A histidine on one of the target's helices was the most distinctive residue of this site, offering both a ring to pack against and nitrogens for hydrogen bonds. The target was bacterial molybdenum cofactor biosynthesis protein B, and the binder was a three-helix miniprotein. Every binding effect described here, like every structure, was predicted by computation rather than measured.

Target sequence: MAPESQLPFPDEHAHFGEDVGSLPFAVVTVSDTRTPETDRGGRWIRERLEEAGHRVVYTRIVPDEVEAIREALEEALASEAFGVLFTGGSGITARDVTVEAVLPRLEKVLPGFGELFRMLSFREIHARAMLSRAEAGVVGRKAVFLLPGSLNAVRLAVEELILPVVKHLYFELHRH

Starting binder: SFENLTEEERELFRALLHSYLWEVFGEDIPEENMSPLQREDYGYYLKYKDNPEFQEKFAVLTAH

In silico complex, binder last:
Amino acid sequence: MAPESQLPFPDEHAHFGEDVGSLPFAVVTVSDTRTPETDRGGRWIRERLEEAGHRVVYTRIVPDEVEAIREALEEALASEAFGVLFTGGSGITARDVTVEAVLPRLEKVLPGFGELFRMLSFREIHARAMLSRAEAGVVGRKAVFLLPGSLNAVRLAVEELILPVVKHLYFELHRH
Amino acid sequence: SFENLTEEERELFRALLHSYLWEVFGEDIPEENMSPLQREDYGYYLKYKDNPEFQEKFAVLTAH
Repeated sequence: MAPESQLPFPDEHAHFGEDVGSLPFAVVTVSDTRTPETDRGGRWIRERLEEAGHRVVYTRIVPDEVEAIREALEEALASEAFGVLFTGGSGITARDVTVEAVLPRLEKVLPGFGELFRMLSFREIHARAMLSRAEAGVVGRKAVFLLPGSLNAVRLAVEELILPVVKHLYFELHRH
Repeated sequence: SFENLTEEERELFRALLHSYLWEVFGEDIPEENMSPLQREDYGYYLKYKDNPEFQEKFAVLTAH
């Protein structure tokens, strides 16, 4: 627990989250058709996290099947990954089962993630944003993010939501 | 595209994001006991709490 009467983190070189620098991530693509060579969204996420100074320590491409998604989730949670990103399978069709597979596993849900995602998405795709079931939550001291599969959706979530706060989330989930 | 956010729009969404984190993690923490990260979150809330657009969107974020 942070000391109740301690001075704030000081000096001109210290910033929020500086001492956590590099965080490990898992990236799981949910697709019946993508291969490592064709998974542009998953590759973009990995490259962007690495550009930001983080590490990707687990990657998988799994079919749109509940049991395959849950297996990848448990493997990612058992790894050193702090942040677990799923991309794909978040729409509303019968094959879109990522939310149904993962959401029950989350010990706490961060509904504001999905709301902020849809507010930002509305600026580009307007009412179609309501078809996006982006979600985030917590398992133990780890953060799990469920993202749509399109490149534009993953860029929006990673650039505007995840990267700005992931060190912050790490601090909050590890301060006790 | 989302890449065309104005500086003002980006600042508003940053304020909403940090204020949401304060509501989730820091609302029950007395100000004198806040970490620098929690103070940053709370500072965004304090700066924007009287802005009408912020109020409308923040209510949506916290209505769940």

That histidine, His168, initially formed a hydrogen bond with binder Asp41. Elsewhere, the binder's first and third helices covered target Leu116 and Met119.

## Variant 1: positions 2 and 37

Mutating binder phenylalanine 2 to valine and leucine 37 to alanine left predicted stability about the same. Val2 kept the contact with target Glu160 and added Leu156, while Ala37 stayed against target His168 and exchanged Phe171 for Phe16. The new contacts may have offset the lost bulk. The starting design remained the running best.

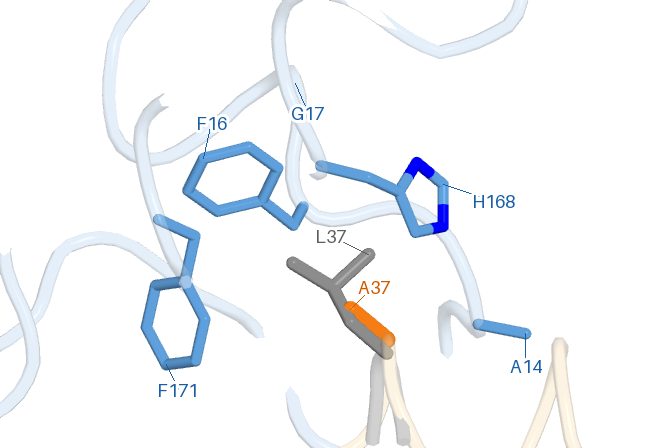
Leucine 37 to alanine, with the old side chain gray, the new one orange, and target residues including Phe16, His168 and Phe171 blue. These views use one predicted model apiece and draw its polar contacts as dashes; a bond that most other predictions lack is treated as absent in the text.

## Variant 2: positions 35 and 40

Serine 35 to leucine, with glutamate 40 to aspartate, was predicted to destabilize the complex greatly. The binder's loop residue Ser35 had rested on target Phe171, whereas Glu40 had no steady partner. The variant could not be placed reliably, and the old contacts did not explain so large a loss.

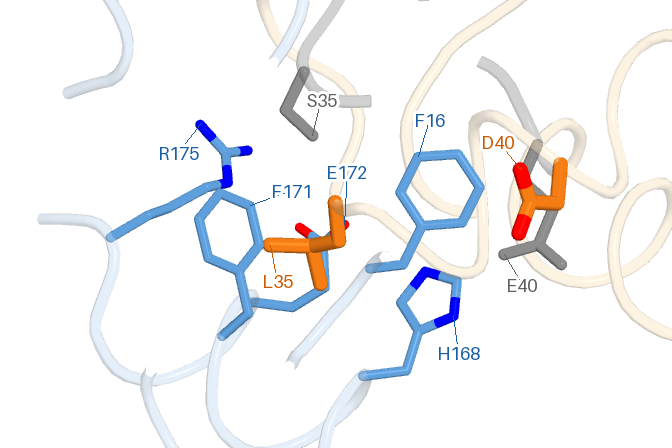
Serine 35 to leucine and glutamate 40 to aspartate, overlaid on the earlier pose near target His168 and Phe171.

## Variant 3: positions 26 and 37

Together, glycine 26 to alanine and leucine 37 to tyrosine were predicted to stabilize the complex. In the second helix, Tyr37 retained target His168 and Phe171 and reached His13 and Lys167. Binder Arg14 also gained a salt bridge to target Glu160. Ala26 made no steady contact but may have firmed up the first helix, so either mutation could have helped. Both entered the running best.

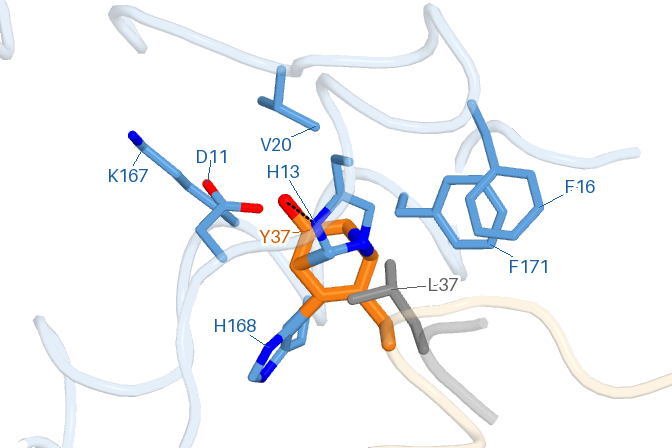
Leucine 37 to tyrosine among target His13, Lys167, His168 and Phe171.

## Variant 4: positions 9 and 37

Changing glutamate 9 to arginine and tyrosine 37 to asparagine destabilized the modelled complex. No dependable pose emerged. Binder Glu9 had formed a salt bridge with target Arg123, which an arginine would probably repel, and asparagine offered much less packing surface than the tyrosine ring.

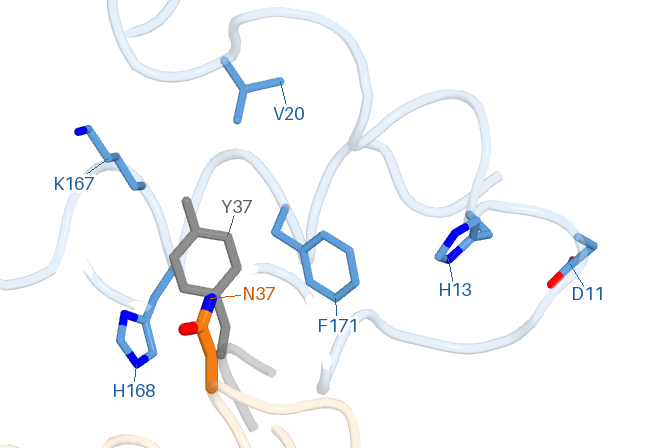
Tyrosine 37 to asparagine beside target Lys167, His168 and Phe171.

## Variant 5: positions 18, 19 and 37

Histidine 18 to phenylalanine, serine 19 to alanine and tyrosine 37 to aspartate lowered predicted stability. None of the new side chains held a steady contact. The binder shifted, gaining some hydrogen bonds but losing the bridge from its Arg14 to target Glu160. Replacing a well-packed ring with a small charged group plausibly contributed.

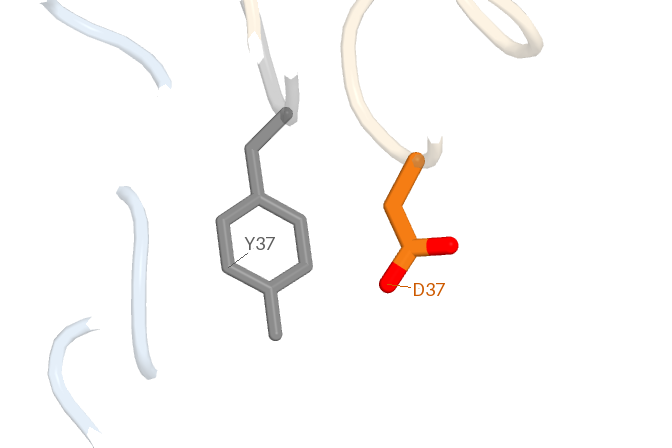
Tyrosine 37 to aspartate, with the old binder overlaid on the new pose and no target residue near enough to draw.

## Variant 6: positions 18, 24 and 25

For histidine 18 to leucine, valine 24 to glutamate and phenylalanine 25 to arginine, the prediction was severe destabilization. Binder His18 and Val24 had only grazed the target, but Phe25 had lain against target Leu169 and Glu172. The new arrangement was uncertain, though charges probably suited the surface around target Leu110 and Leu169 poorly.

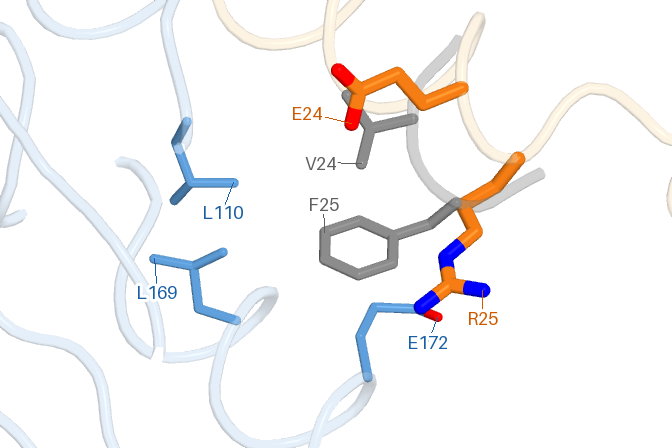
Phenylalanine 25 to arginine and valine 24 to glutamate near target Leu110, Leu169 and Glu172.

## Variant 7: positions 14 and 36

Arginine 14 to proline, paired with proline 36 to valine, was predicted to destabilize the complex. Binder Arg14 had bridged to target Glu160, and binder Pro36 had touched target Glu12 and Phe16. The variant's contacts were unresolved, but proline cannot form that bridge and may have distorted the first helix.

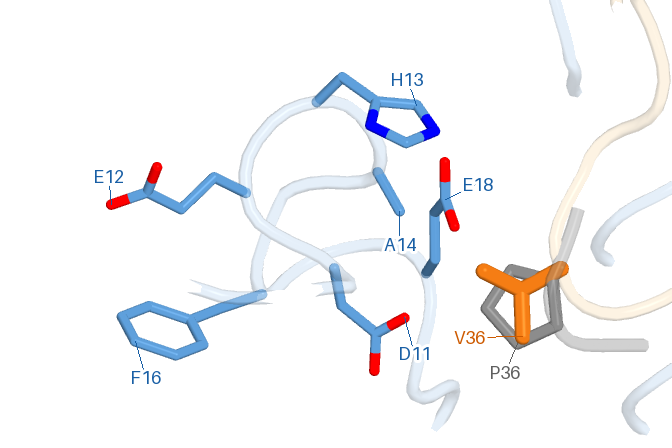
Proline 36 to valine near target Glu12 and Phe16.

## Variant 8: positions 3 and 37

Glutamate 3 to tryptophan and tyrosine 37 to phenylalanine made little difference to predicted stability. Binder position 3 traded a salt bridge with target Arg155 for packing and a hydrogen bond with Glu160. Phe37 still covered target His168 and Phe171, suggesting that the hydroxyl was dispensable here. Neither mutation was kept.

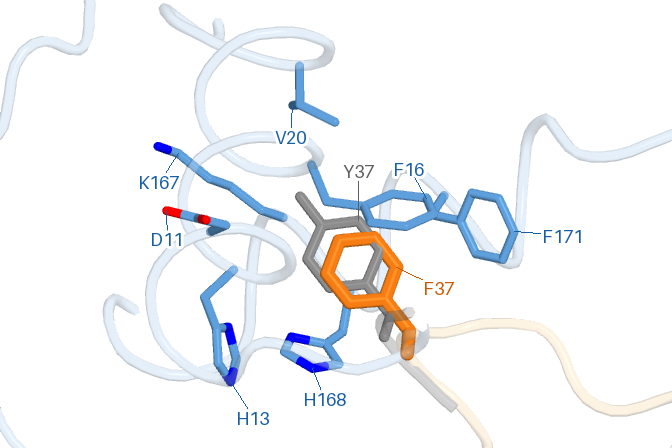
Tyrosine 37 to phenylalanine beside target His168 and Phe171.

## Variant 9: positions 17 and 35

Mutating leucine 17 to alanine and serine 35 to glutamate stabilized the modelled complex. Both positions lost contact: Ala17 only brushed target Leu116 and Val165, and Glu35 left target Phe171. However, binder Leu5 gained packing with target Glu160, binder His18 met target Val165, and binder Tyr37 hydrogen-bonded to target Glu172. A smaller residue at 17 may have let its neighbours settle differently. This variant became the running best.

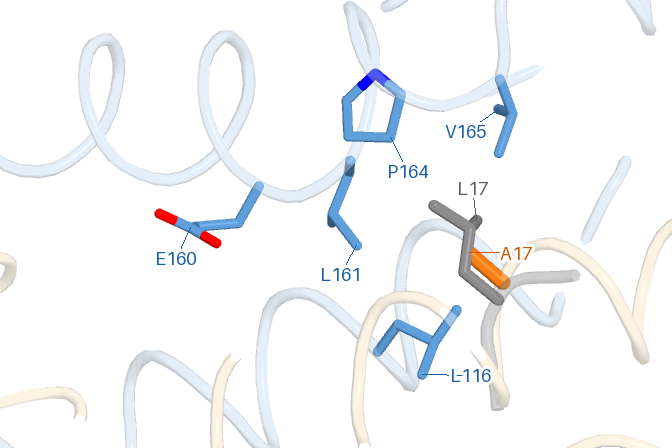
Leucine 17 to alanine facing target Leu116, Leu161 and Val165.

## Variant 10: positions 61 and 64

Leucine 61 to arginine plus histidine 64 to alanine was predicted to be strongly destabilizing. From the third helix, Leu61 had covered target Gly112, Leu116 and Met119, while binder His64 had hydrogen-bonded to target Glu115. No trustworthy placement was found; bringing a charge onto that nonpolar patch was a likely cost.

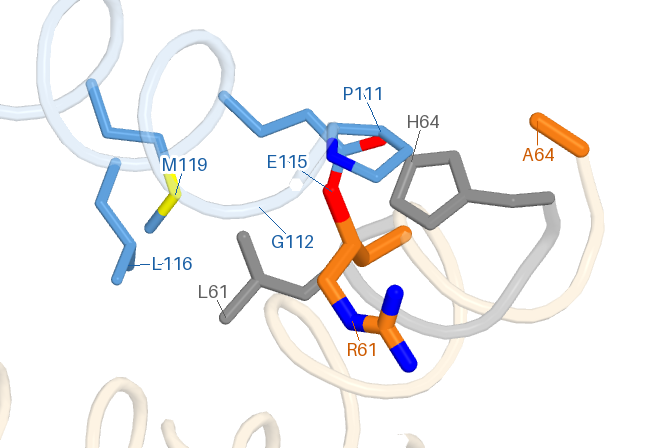
Leucine 61 to arginine and histidine 64 to alanine near target Glu115, Leu116 and Met119.

## Variant 11: positions 13, 41 and 61

With phenylalanine 13 to methionine, aspartate 41 to glutamine and leucine 61 to tyrosine, predicted stability fell sharply. Binder Phe13 and Leu61 had shared target Leu116 and Met119, and binder Asp41 had hydrogen-bonded to target His168. Both regions may have suffered, but without a reliable structure no single cause stood out.

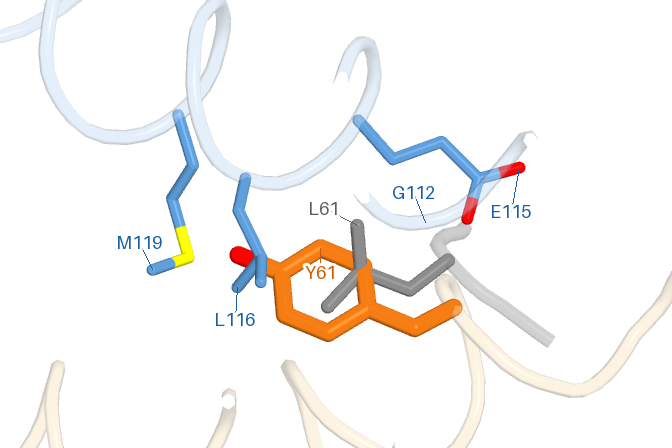
Leucine 61 to tyrosine beside target Gly112, Leu116 and Met119.

## Variant 12: positions 37 and 64

Tyrosine 37 to glutamine and histidine 64 to phenylalanine were predicted to destabilize the complex. Both kept some packing, but they lost their hydrogen bonds to target Glu172 and Glu115, respectively. Binder Asp41 also came close to target Glu172, possibly adding repulsion between the carboxylates.

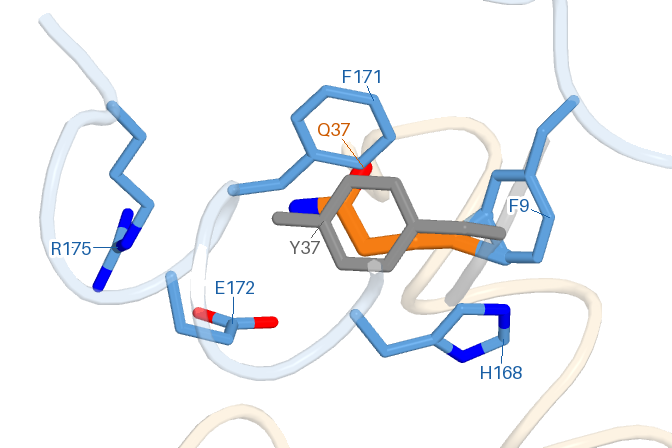
Tyrosine 37 to glutamine near target His168, Phe171 and Glu172.

## Variant 13: positions 13 and 17

Changing phenylalanine 13 to valine and alanine 17 to isoleucine greatly destabilized the computed complex. Val13 reached target Leu120 but no longer Leu116 or Met119, and binder Asp41 approached the like-charged target Glu172. Ile17 restored the contacts that leucine had once made, yet the variant fared badly, perhaps because the ring was missing. Both new side chains were also beta-branched, a shape that helices tend to disfavor.

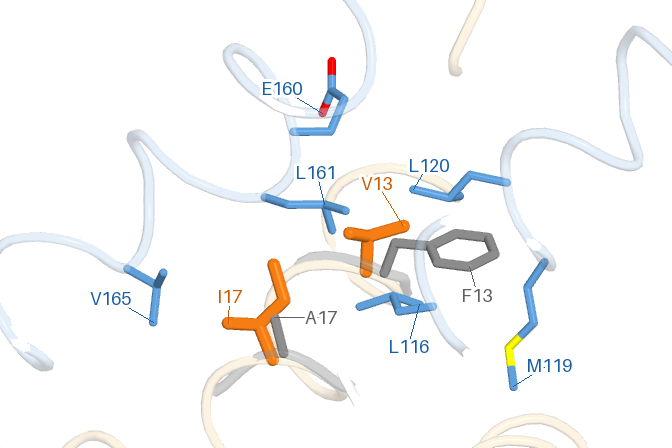
Phenylalanine 13 to valine and alanine 17 to isoleucine facing target Leu116, Met119, Leu120 and Val165.

## Variant 14: positions 20 and 57

Tyrosine 20 to glycine, with lysine 57 to arginine, brought a large predicted destabilization. Binder Tyr20 had lain over target Leu110 and Gly112, hydrogen-bonding to the latter's backbone, and binder Lys57 had touched target Met119. Although the new pose was uncertain, removing the whole tyrosine side chain seemed a likelier cause than exchanging two basic residues.

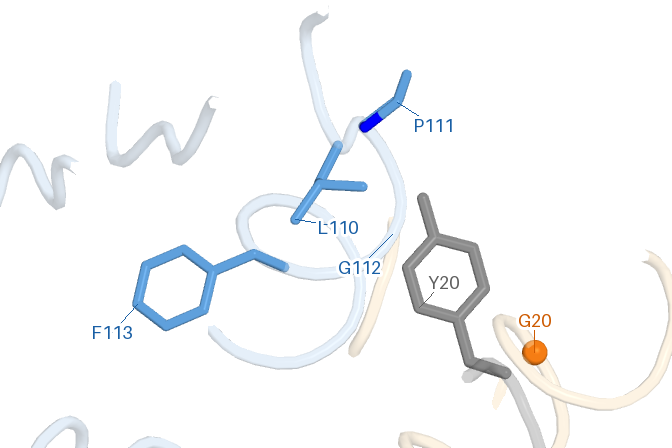
Tyrosine 20 to glycine, overlaid on the earlier pose near target Leu110 and Gly112.

## Variant 15: positions 17, 21 and 61

Alanine 17 to tyrosine, leucine 21 to tryptophan and leucine 61 to histidine were predicted to destabilize the complex severely. The original aliphatic residues had faced target Leu116, Val165 and their neighbours. The binder found no convincing position, possibly because the rings crowded this surface or histidine was too polar for it.

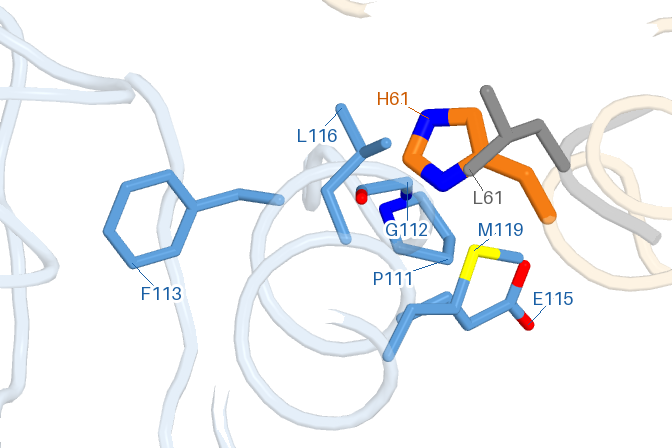
Leucine 61 to histidine, overlaid on the earlier pose near target Gly112, Leu116 and Met119.

## Variant 16: positions 16, 20 and 38

After mutation of leucine 16 to lysine, tyrosine 20 to asparagine and glutamine 38 to serine, the modelled complex was far less stable. Its geometry remained unclear. Lysine put a charge where binder Leu16 had met target Leu116, and the two shorter side chains probably could not preserve the hydrogen bonds to target Gly112 and Glu172.

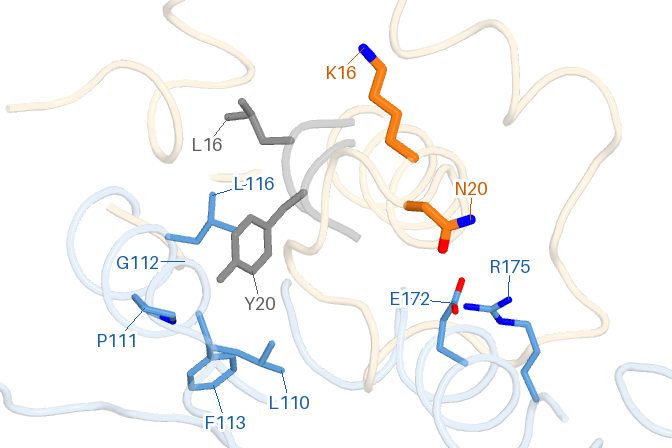
Tyrosine 20 to asparagine and leucine 16 to lysine, overlaid on the earlier pose near target Gly112 and Leu116.

## Variant 17: positions 11 and 37

Glutamate 11 to aspartate and tyrosine 37 to leucine were predicted to be roughly neutral. Binder position 11 had no steady partner either way. Leu37 lost the hydrogen bond to target Glu172 but packed against Lys167, His168 and Phe171 and made a backbone hydrogen bond with His168. Nonpolar bulk apparently sufficed without a ring. The running best was unchanged.

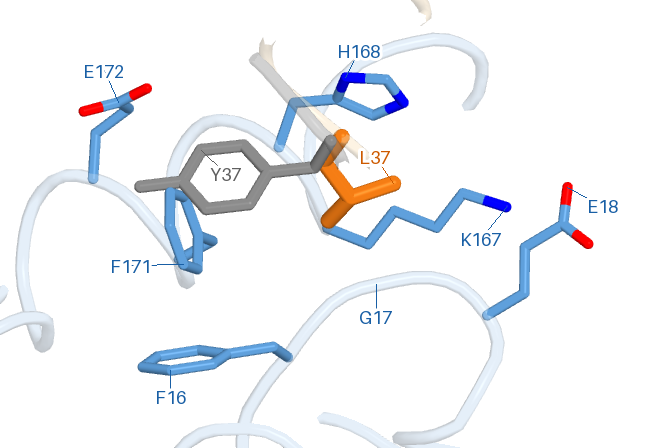
Tyrosine 37 to leucine among target Lys167, His168, Phe171 and Glu172.

## Variant 18: positions 21, 23 and 27

Leucine 21 to isoleucine, glutamate 23 to tryptophan and glutamate 27 to glutamine were predicted to stabilize the complex. Ile21 kept target Val165 but left His168. Binder Phe25 gained target Leu173, while binder His64 lost target Glu115. Trp23 and Gln27 had no steady partners, so the contacts did not clearly explain the gain. All three mutations were kept.

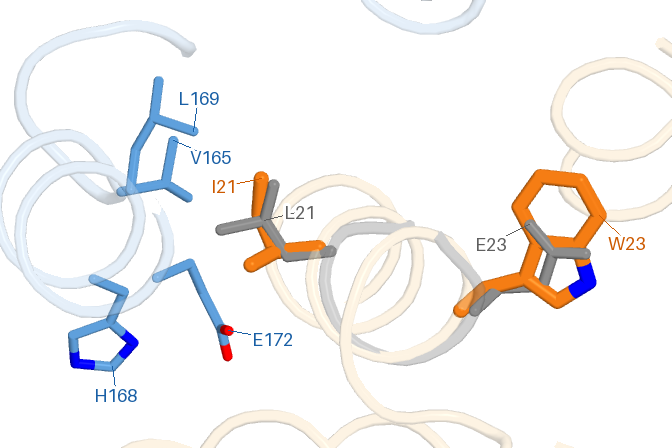
Leucine 21 to isoleucine and glutamate 23 to tryptophan, with target Val165, His168 and Leu169.

## What the predictions favored

Variant 18 was the overall best, with a confidently modelled interface and a complex predicted to be far more stable than the starting one. It carried Ala17, Ile21, Trp23, Ala26, Gln27, Glu35 and Tyr37.

Final binder: SFENLTEEERELFRALAHSYIWWVFAQDIPEENMEPYQREDYGYYLKYKDNPEFQEKFAVLTAH

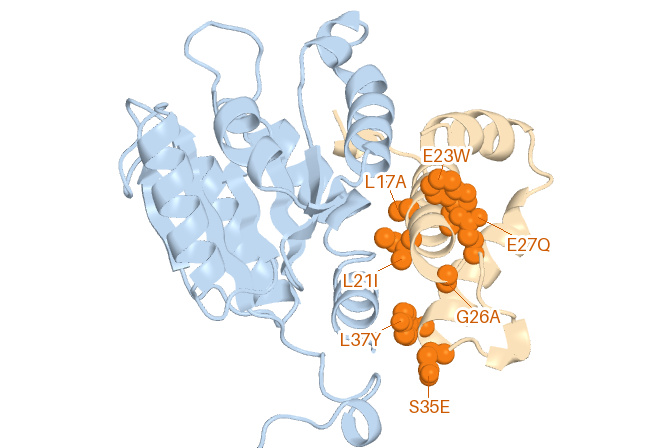
The final complex, with the target pale blue, the binder pale orange and the side chains changed from the start as orange spheres.

Because mutations always came in groups, the preferences at individual positions remained inferences. The predictions favored nonpolar cover for the patch around target Leu116 and Met119, supplied by binder Phe13, Leu16 and Leu61. They also favored a small residue at binder position 17, a tyrosine at 20 reaching the backbone of target Gly112, an aliphatic residue at 21 and a phenylalanine at 25.

Against target His168 and Phe171, binder position 37 accepted tyrosine, phenylalanine or leucine, and alanine was tolerated in the starting design. Variants with asparagine, aspartate or glutamine there fared worse. Polar partners completed the interface: binder Asp41 with target His168, binder Gln38 with target Glu172, binder Glu9 with target Arg123, and binder Arg10 and Arg14 with target Glu160. The predictions disfavored variants that put charges on the nonpolar patches, shrank binder Phe13 or Tyr20, brought rings into positions 17, 21 and 61, or placed proline within the first helix.